Engineer: The target is a cupin domain-containing protein from Aeribacillus.

Target sequence: MKEISEQIKKSPEKTTRQYFVGQLSRPQTLPYIEGDKLEIGITSYGDFKGELPHYHTQSYEYQYIISGKTEYFDVETGELYTFQKGDFYVTPPGIKYAQRSQPGTVIFLLKRPRGMIK

Starting minibinder: MDEREYVKEIQEELAKKMENLAIELIELVENDDEPGFGIKSKKVKKLIKKILQYMKMIIEYKREEEEQ

Predicted starting complex, target first:
């Protein structure tokens, strides 16, 4: 079997996201379960994609770079981070950021609500 | 129980195991005295790799289902 990043890259030329756990509003091509608190998935970037700055008021985002490279810009501090295969980072609620990924980048995503832990 | 229902139950169990590992990952990160942006923890990476193994198994079962 090929690496999971290669299996997910079936998506053609646009960014796609496959969820395995979560409350989803998007069609999925793979089996998943509904979770009422967590979202677990994979984002595959087919072409270069820049994102406008945004933030989440209610969730933490845990991201791990499976393959490729992404640039993460913290709007408040003005710092630019480059993350590549093997890097892991956490974006707390309220952090305003912009992210730009290279084609072929695959990222693990886990989202959880801010009140989940204790 | 037919084969399709059995495969679906396996896939759902794998997704549940993935959810349980994600809870462990969250707890590990929250208890880390040096949580940080871009910090590389071997324990965190190991948990993520286990989660990815379950994702791979779900994909494999789906592919086999589609071949039938």
């Amino acid at each position: 079997m090929k690496e999971i990043s290669e299996q997910i890259k079936k998506s053609p030329e646009k960014t796609t996201r496959q969820y395995f756990v979560g409350q989803l509003s998007r069609p999925q091509t793979l089996p998943y379960i509904e979770g009422d608190k967590l979202e677990i998935g994979i984002t595959s970037y087919g072409d270069f994609k820049g994102e406008l700055p945004h933030y989440h008021t209610q969730s933490y985002e845990y991201q791990y770079i499976i393959s490729g490279k992404t640039e993460y810009f913290d709007v408040e501090t003005g710092e630019l981070y480059t993350f590549q295969k093997g890097d892991f980072y956490v974006t707390p609620p309220g952090i305003k950021y912009a992210q730009r990924s290279q084609p072929g980048t695959v990222i693990f995503l886990l989202k959880r609500p801010r009140g989940m832990i204790k | 129980m037919d084969e399709r229902e059995y495969v679906k139950e396996i896939q759902e169990e794998l997704a549940k195991k993935m959810e349980n590992l994600a809870i462990e990952l969250i707890e590990l990160v929250e208890n880390d005295d040096e949580p940080g942006f871009g910090i590389k923890s071997k324990k965190v990476k190991k948990l993520i790799k286990k989660i990815l193994q379950y994702m791979k198994m779900i994909i494999e079962y789906k592919r086999e289902e589609e071949e039938q």

Analyst: All structures and binding outcomes here are computer predictions, not measurements.

Engineer: With phenylalanine in place of the binder's Ala15, is binding predicted to be less or more avid?

Analyst: Less avid, so the starting design stays. Ala15, in the binder's first helix, touches target Ile33, and the ring also reaches Phe20, Pro31 and Tyr32. That extra contact does not explain the setback.

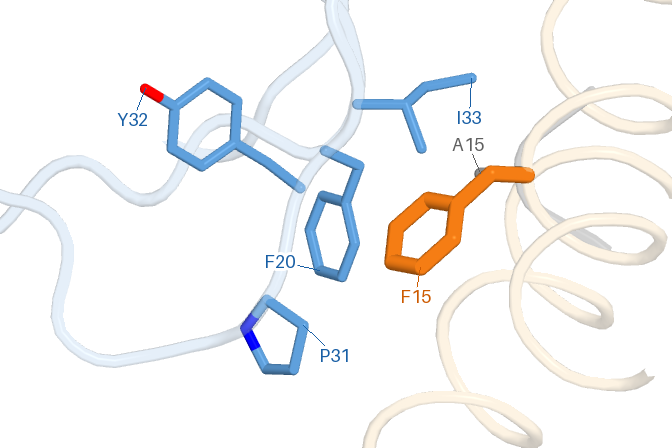
Phenylalanine in place of binder Ala15 near target Phe20, Pro31, Tyr32 and Ile33, with the old side chain gray, the new one orange and target residues blue. Dashes in these pictures mark polar contacts in a single prediction; the text goes by what most predictions agree on, which may be fewer bonds.

Engineer: Would the binder be expected to bind better or worse with valine in place of Glu30 and arginine in place of Met55?

Analyst: Far worse. Valine gives up the first helix's salt bridge to target Arg112 and its contact with Ile117. In the second helix, Met55 nestles among target Ile4, Phe20, Gly41, Ile42 and Phe108, whereas arginine keeps only Phe20. A charge probably suits that oily patch poorly, but either change could be responsible.

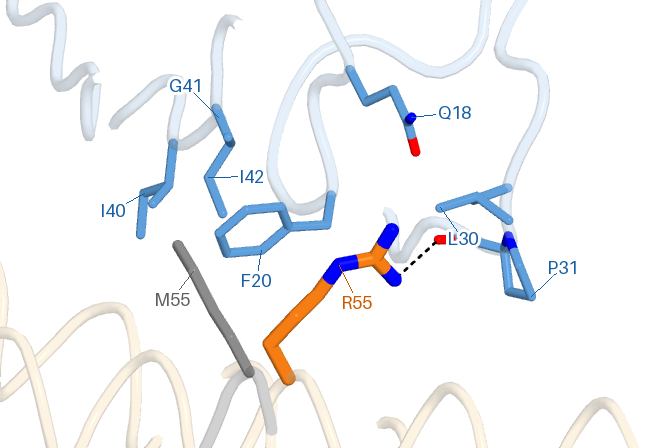
Arginine in place of binder Met55, with target Phe20, Ile40, Gly41 and Ile42.

Engineer: Can a variant with glutamine in place of Lys62 out-bind the starting design in the predictions?

Analyst: Yes, it can, and it becomes the best design so far. Late in the second helix, Lys62 lies against target Leu30 and Pro31, while glutamine holds only Leu30. The contacts show no gain, though a neutral side chain may be more comfortable beside this nonpolar loop.

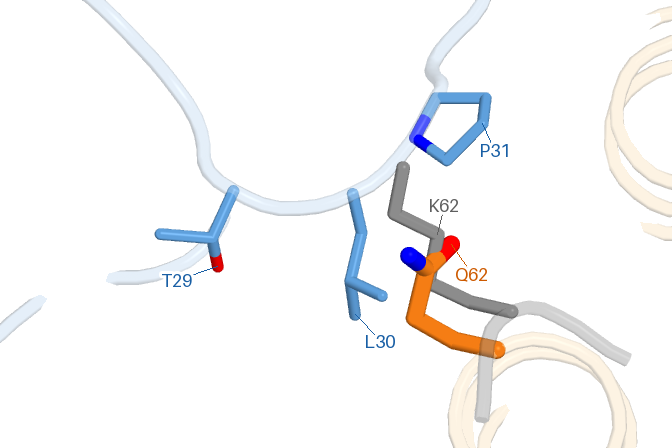
Glutamine in place of binder Lys62, with target Thr29, Leu30 and Pro31.

Engineer: Does glycine in place of Leu52 leave less predicted affinity than the best design so far has?

Analyst: Yes, it leaves less, so the leucine stays. From the second helix, Leu52 covers target Tyr64, Ile66 and Phe108, and glycine has no side chain to do so. Binder Lys45 also loses its hydrogen bond to the backbone of target Gly86. Lost hydrophobic packing is the likely cause, and glycine may loosen the helix too.

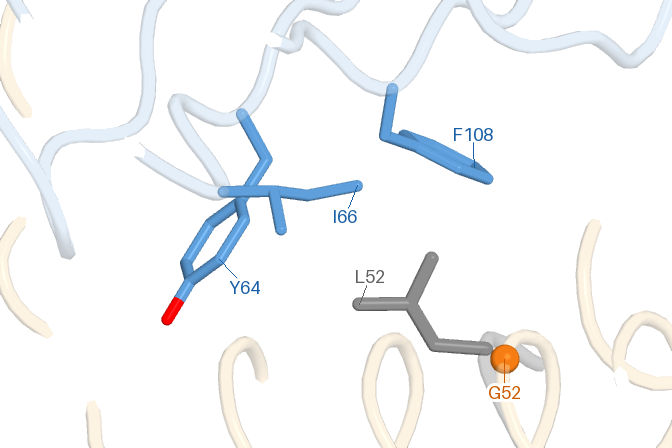
Glycine in place of binder Leu52, with target Tyr64, Ile66 and Phe108.

Engineer: With tryptophan in place of Lys16 and leucine in place of Met55, does the modelled binder attach better?

Analyst: No, about as before, and neither change is kept. Tryptophan, in the first helix, retains lysine's contact with target Ile33 and adds Gly35. Leucine holds target Phe20 and Ile42 but lets go of Gly41 and Phe108. Another hydrophobic residue seems tolerable there, although a gain and a loss could be cancelling.

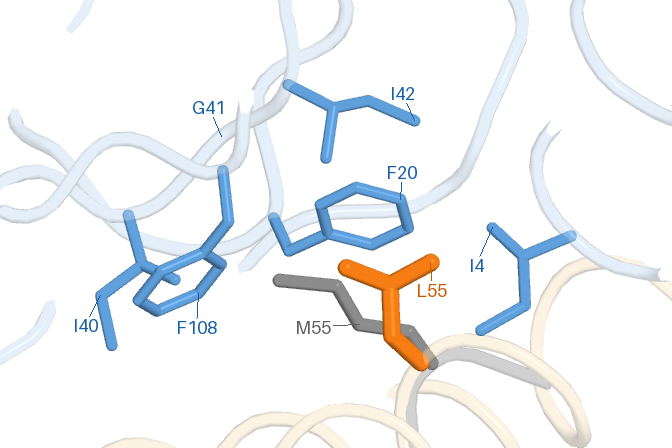
Leucine in place of binder Met55, with target Phe20, Gly41, Ile42 and Phe108.

Engineer: Is predicted binding less or more avid with phenylalanine in place of Lys49?

Analyst: Equally avid, so the lysine remains. This second-helix position goes from grazing target Tyr64 to resting against it. Meanwhile, binder Ile26 loses target Ile117 and binder Leu52 loses target Phe108, which may offset the new aromatic contact.

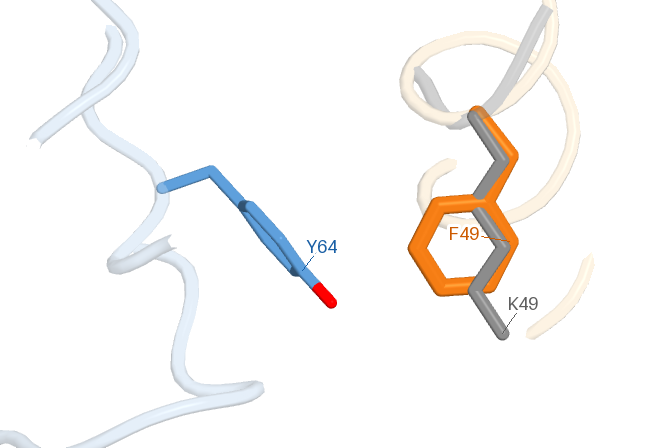
Phenylalanine in place of binder Lys49, beside target Tyr64.

Engineer: Should we expect better or worse binding with leucine in place of Met18, arginine in place of Leu25 and glycine in place of Lys45?

Analyst: Far worse, and the variant has no reliable placement on the target. Beforehand, Met18 in the first helix meets target Phe20 and Ile40, Leu25 brushes Phe108 and Leu110, and Lys45 hydrogen-bonds to the Gly86 backbone. A charge near hydrophobic residues or a glycine within a helix could each hurt, but the changes cannot be separated.

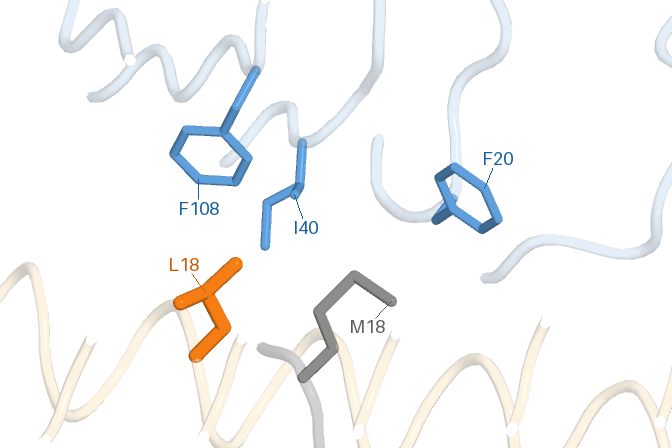
Leucine in place of binder Met18, overlaid on the earlier design's pose, with target Phe20, Ile40 and Phe108.

Engineer: Can methionine in place of Phe37, with valine in place of Ile48, beat the best design so far in predicted binding?

Analyst: Yes, it can, and both are carried forward. In the loop between the binder's helices, methionine meets the same target residues as phenylalanine: Tyr72, Tyr81, Phe83 and Tyr89. In the second helix, valine keeps target Tyr64 and Phe88 and adds Phe108. A flexible chain may settle more easily among aromatic rings, but the credit belongs to the pair.

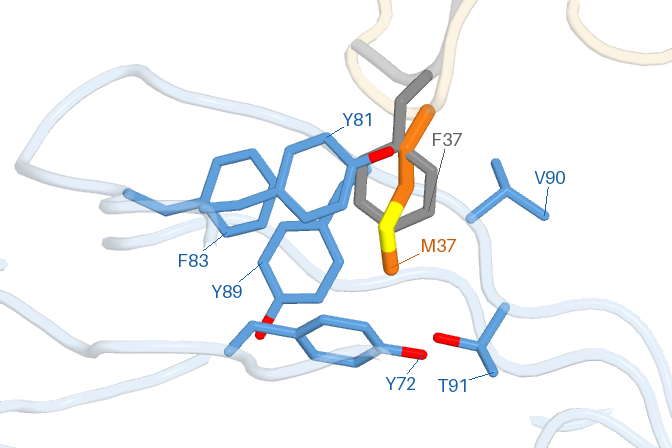
Methionine in place of binder Phe37, with target Tyr72, Tyr81, Phe83 and Tyr89.

Engineer: Is less affinity predicted with phenylalanine in place of Ala15, glutamate in place of Pro35 and methionine in place of Ile51?

Analyst: No, more, making this the best design so far. Phe15 again extends from target Ile33 to Phe20, Pro31 and Tyr32. Binder loop position 35 has no lasting target contact either way, and position 51, in the second helix, keeps target Phe108. Since Phe15 alone fared worse in the starting design, its value may depend on its surroundings, or the other changes may supply the gain.

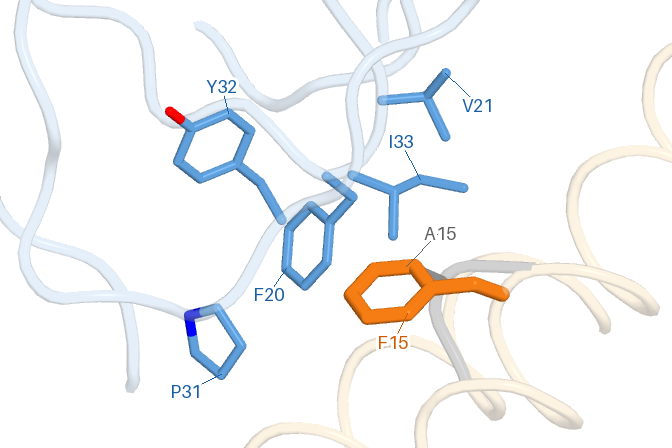
Phenylalanine in place of binder Ala15, with target Phe20, Val21, Pro31, Tyr32 and Ile33.

Engineer: Is the binder predicted to attach better with tyrosine in place of Gln62?

Analyst: No, it attaches less well, and glutamine stays. Glutamine now touches target Pro31, while tyrosine spans Leu30 and Pro31, and binder Ile58 loses its own contact with Pro31. Lysine spanned the same pair and also trailed glutamine, so this spot may prefer a modest, neutral side chain.

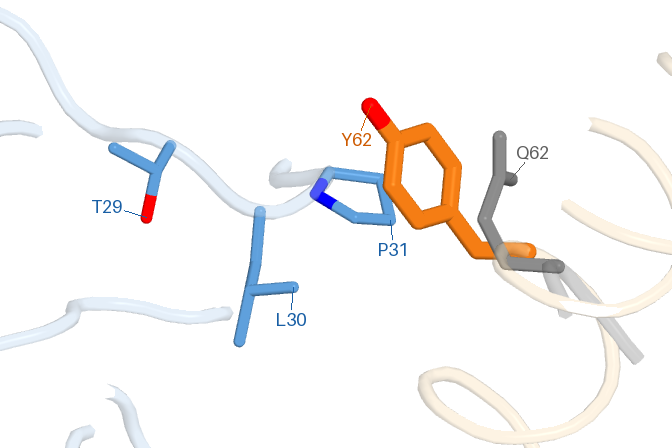
Tyrosine in place of binder Gln62, with target Thr29, Leu30 and Pro31.

Engineer: Does leucine in place of Ile23 make the computed binding less or more avid?

Analyst: It is equally avid, and the change is dropped. Isoleucine in the first helix only skims target Met116, and leucine skims Leu38 as well. Exchanging similar side chains at the rim probably buries little extra surface.

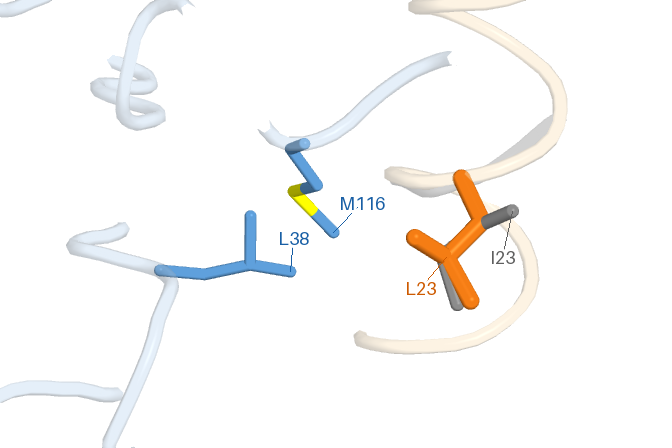
Leucine in place of binder Ile23, with target Leu38 and Met116.

Engineer: Would predicted binding be better or worse with tryptophan in place of Phe15, leucine in place of Gly38 and tryptophan in place of Lys56?

Analyst: Far worse. Trp15 keeps target Phe20 and Ile33 but trades Pro31 and Tyr32 for Val21. In the binder's loop, Gly38 lightly touches target Phe83, Phe88 and Tyr89, whereas leucine presses against Phe83 and Asp87. In the second helix, Trp56 forfeits lysine's salt bridge to target Glu3 and its contact with Met1. Added bulk may disturb the fit, though no single culprit is isolated.

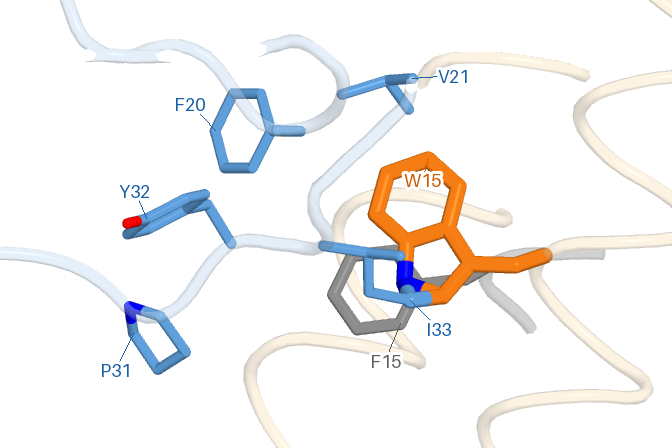
Tryptophan in place of binder Phe15, with target Phe20, Val21, Pro31, Tyr32 and Ile33.

Engineer: Can valine in place of Ile26, phenylalanine in place of Lys45 and alanine in place of Met55 improve on the best design so far?

Analyst: No, the variant is predicted to fall far short. In the first helix, Val26 keeps target Tyr62, Arg112 and Ile117 but misses Leu110. Phe45 still meets target Tyr64, but its side chain cannot hydrogen-bond to Gly86. Ala55 keeps target Phe20 while abandoning Ile4, Ile42 and Phe108. Together, the changes probably leave hydrophobic space unfilled and a polar anchor missing.

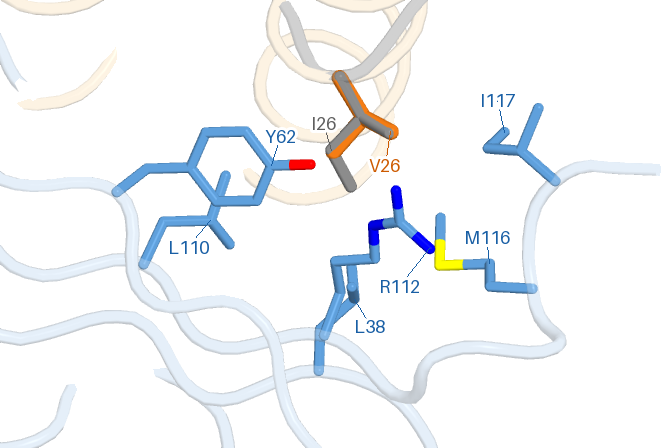
Valine in place of binder Ile26, with target Tyr62, Leu110, Arg112 and Ile117.

Engineer: With asparagine in place of Lys56, does the binder retain less predicted affinity?

Analyst: No, it retains about the same, so lysine stays. The salt bridge to target Glu3 disappears, but asparagine still touches Met1 and Ile4, and it hydrogen-bonds to Gln7 and the backbone of Lys2 and Ile4. One kind of polar contact appears to substitute for another.

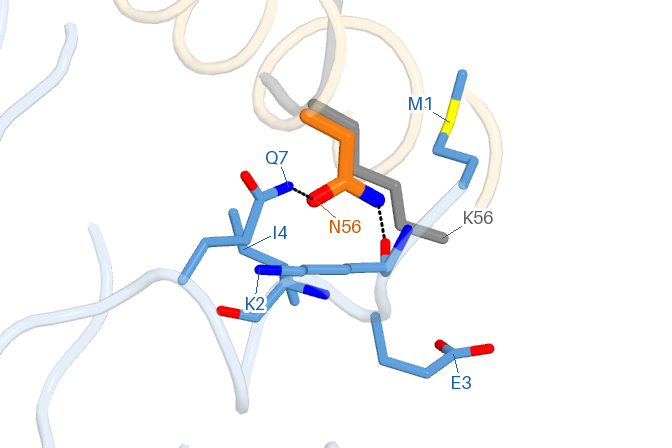
Asparagine in place of binder Lys56, with target Met1, Lys2, Glu3, Ile4 and Gln7.

Engineer: Does the modelled binder attach better with histidine in place of Lys16, glutamine in place of Gly36 and isoleucine in place of Val48?

Analyst: No, about as before, and none is adopted. Neither residue at position 16 steadily touches the target here, and Gln36 loses the loop glycine's faint contact with target Tyr81. Ile48 meets target Tyr64, Phe88 and Phe108, just as valine does. That hints that either branched side chain serves, and that Met37 may have mattered more in the earlier pair.

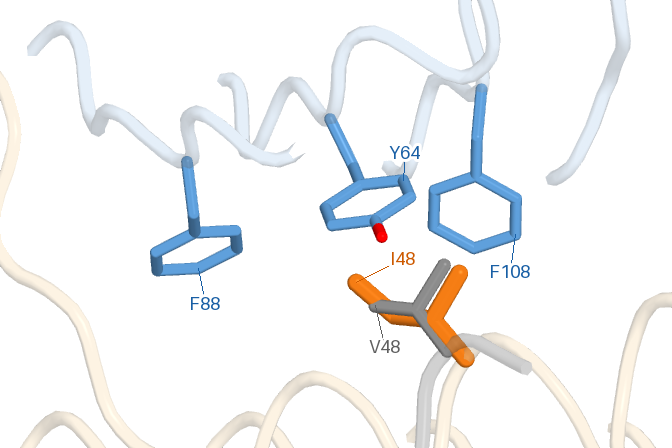
Isoleucine in place of binder Val48, with target Tyr64, Phe88 and Phe108.

Engineer: Is less or more avid binding predicted with valine in place of Leu25, tyrosine in place of Ile26 and alanine in place of Met55?

Analyst: Far less avid, with no dependable bound arrangement to inspect. In the best design so far, Leu25 rests against target Phe88 and Leu110, Ile26 fits among Tyr62, Leu110, Arg112 and Ile117, and Met55 fills the patch around Ile42. Shrinking two of these side chains while enlarging the other plausibly spoils the fit.

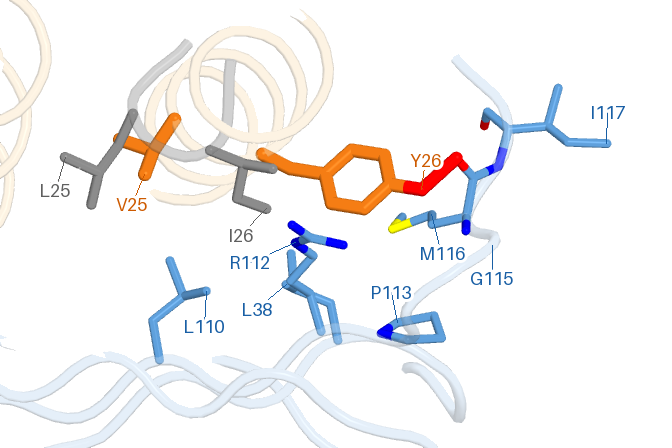
Tyrosine in place of binder Ile26 and valine in place of Leu25, with target Leu38, Leu110, Arg112, Met116 and Ile117.

Engineer: Which design comes out best overall?

Analyst: The one carrying Phe15, Glu35, Met37, Val48, Met51 and Gln62. It is predicted to bind far better than the starting design, with a confidently modelled interface.

Its sequence: MDEREYVKEIQEELFKKMENLAIELIELVENDDEEGMGIKSKKVKKLVKKMLQYMKMIIEYQREEEEQ

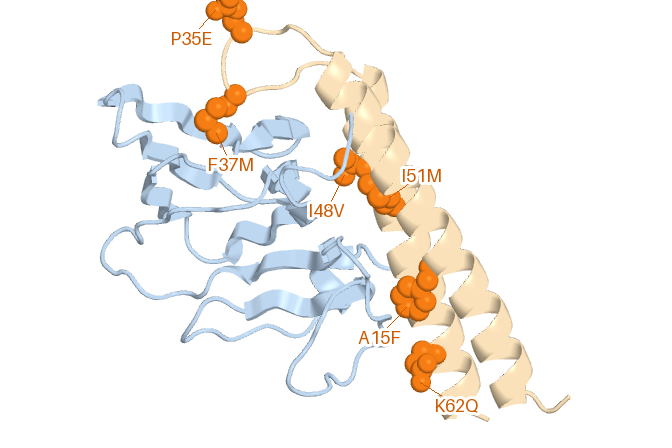
The final complex, with the target pale blue, the binder pale orange and side chains that differ from the start as orange spheres.

Engineer: What does this target want from a binder?

Analyst: The predictions favor medium-sized hydrophobic side chains against its strands. The binder's first helix supplies Met18, Leu25, Ile26 and Val29, and the second supplies valine or isoleucine at 48, Leu52 and Met55. Between them, Met37 sits among the target's aromatic rings, and the loop's backbone hydrogen-bonds to target Phe88 and Val90.

Around that core, the favored design pairs binder Glu30 with target Arg112, and binder Lys45 with the target's Gly86 backbone. Binder position 56 takes lysine or asparagine, and position 62 does best with glutamine.

The predictions argue against glycine at 52 and tyrosine at 62. They also disfavor arginine at 25 or 55, alanine at 55 and resizing Ile26, though that evidence comes from combined changes. A larger ring that touches more of the target is no guarantee of better predicted binding.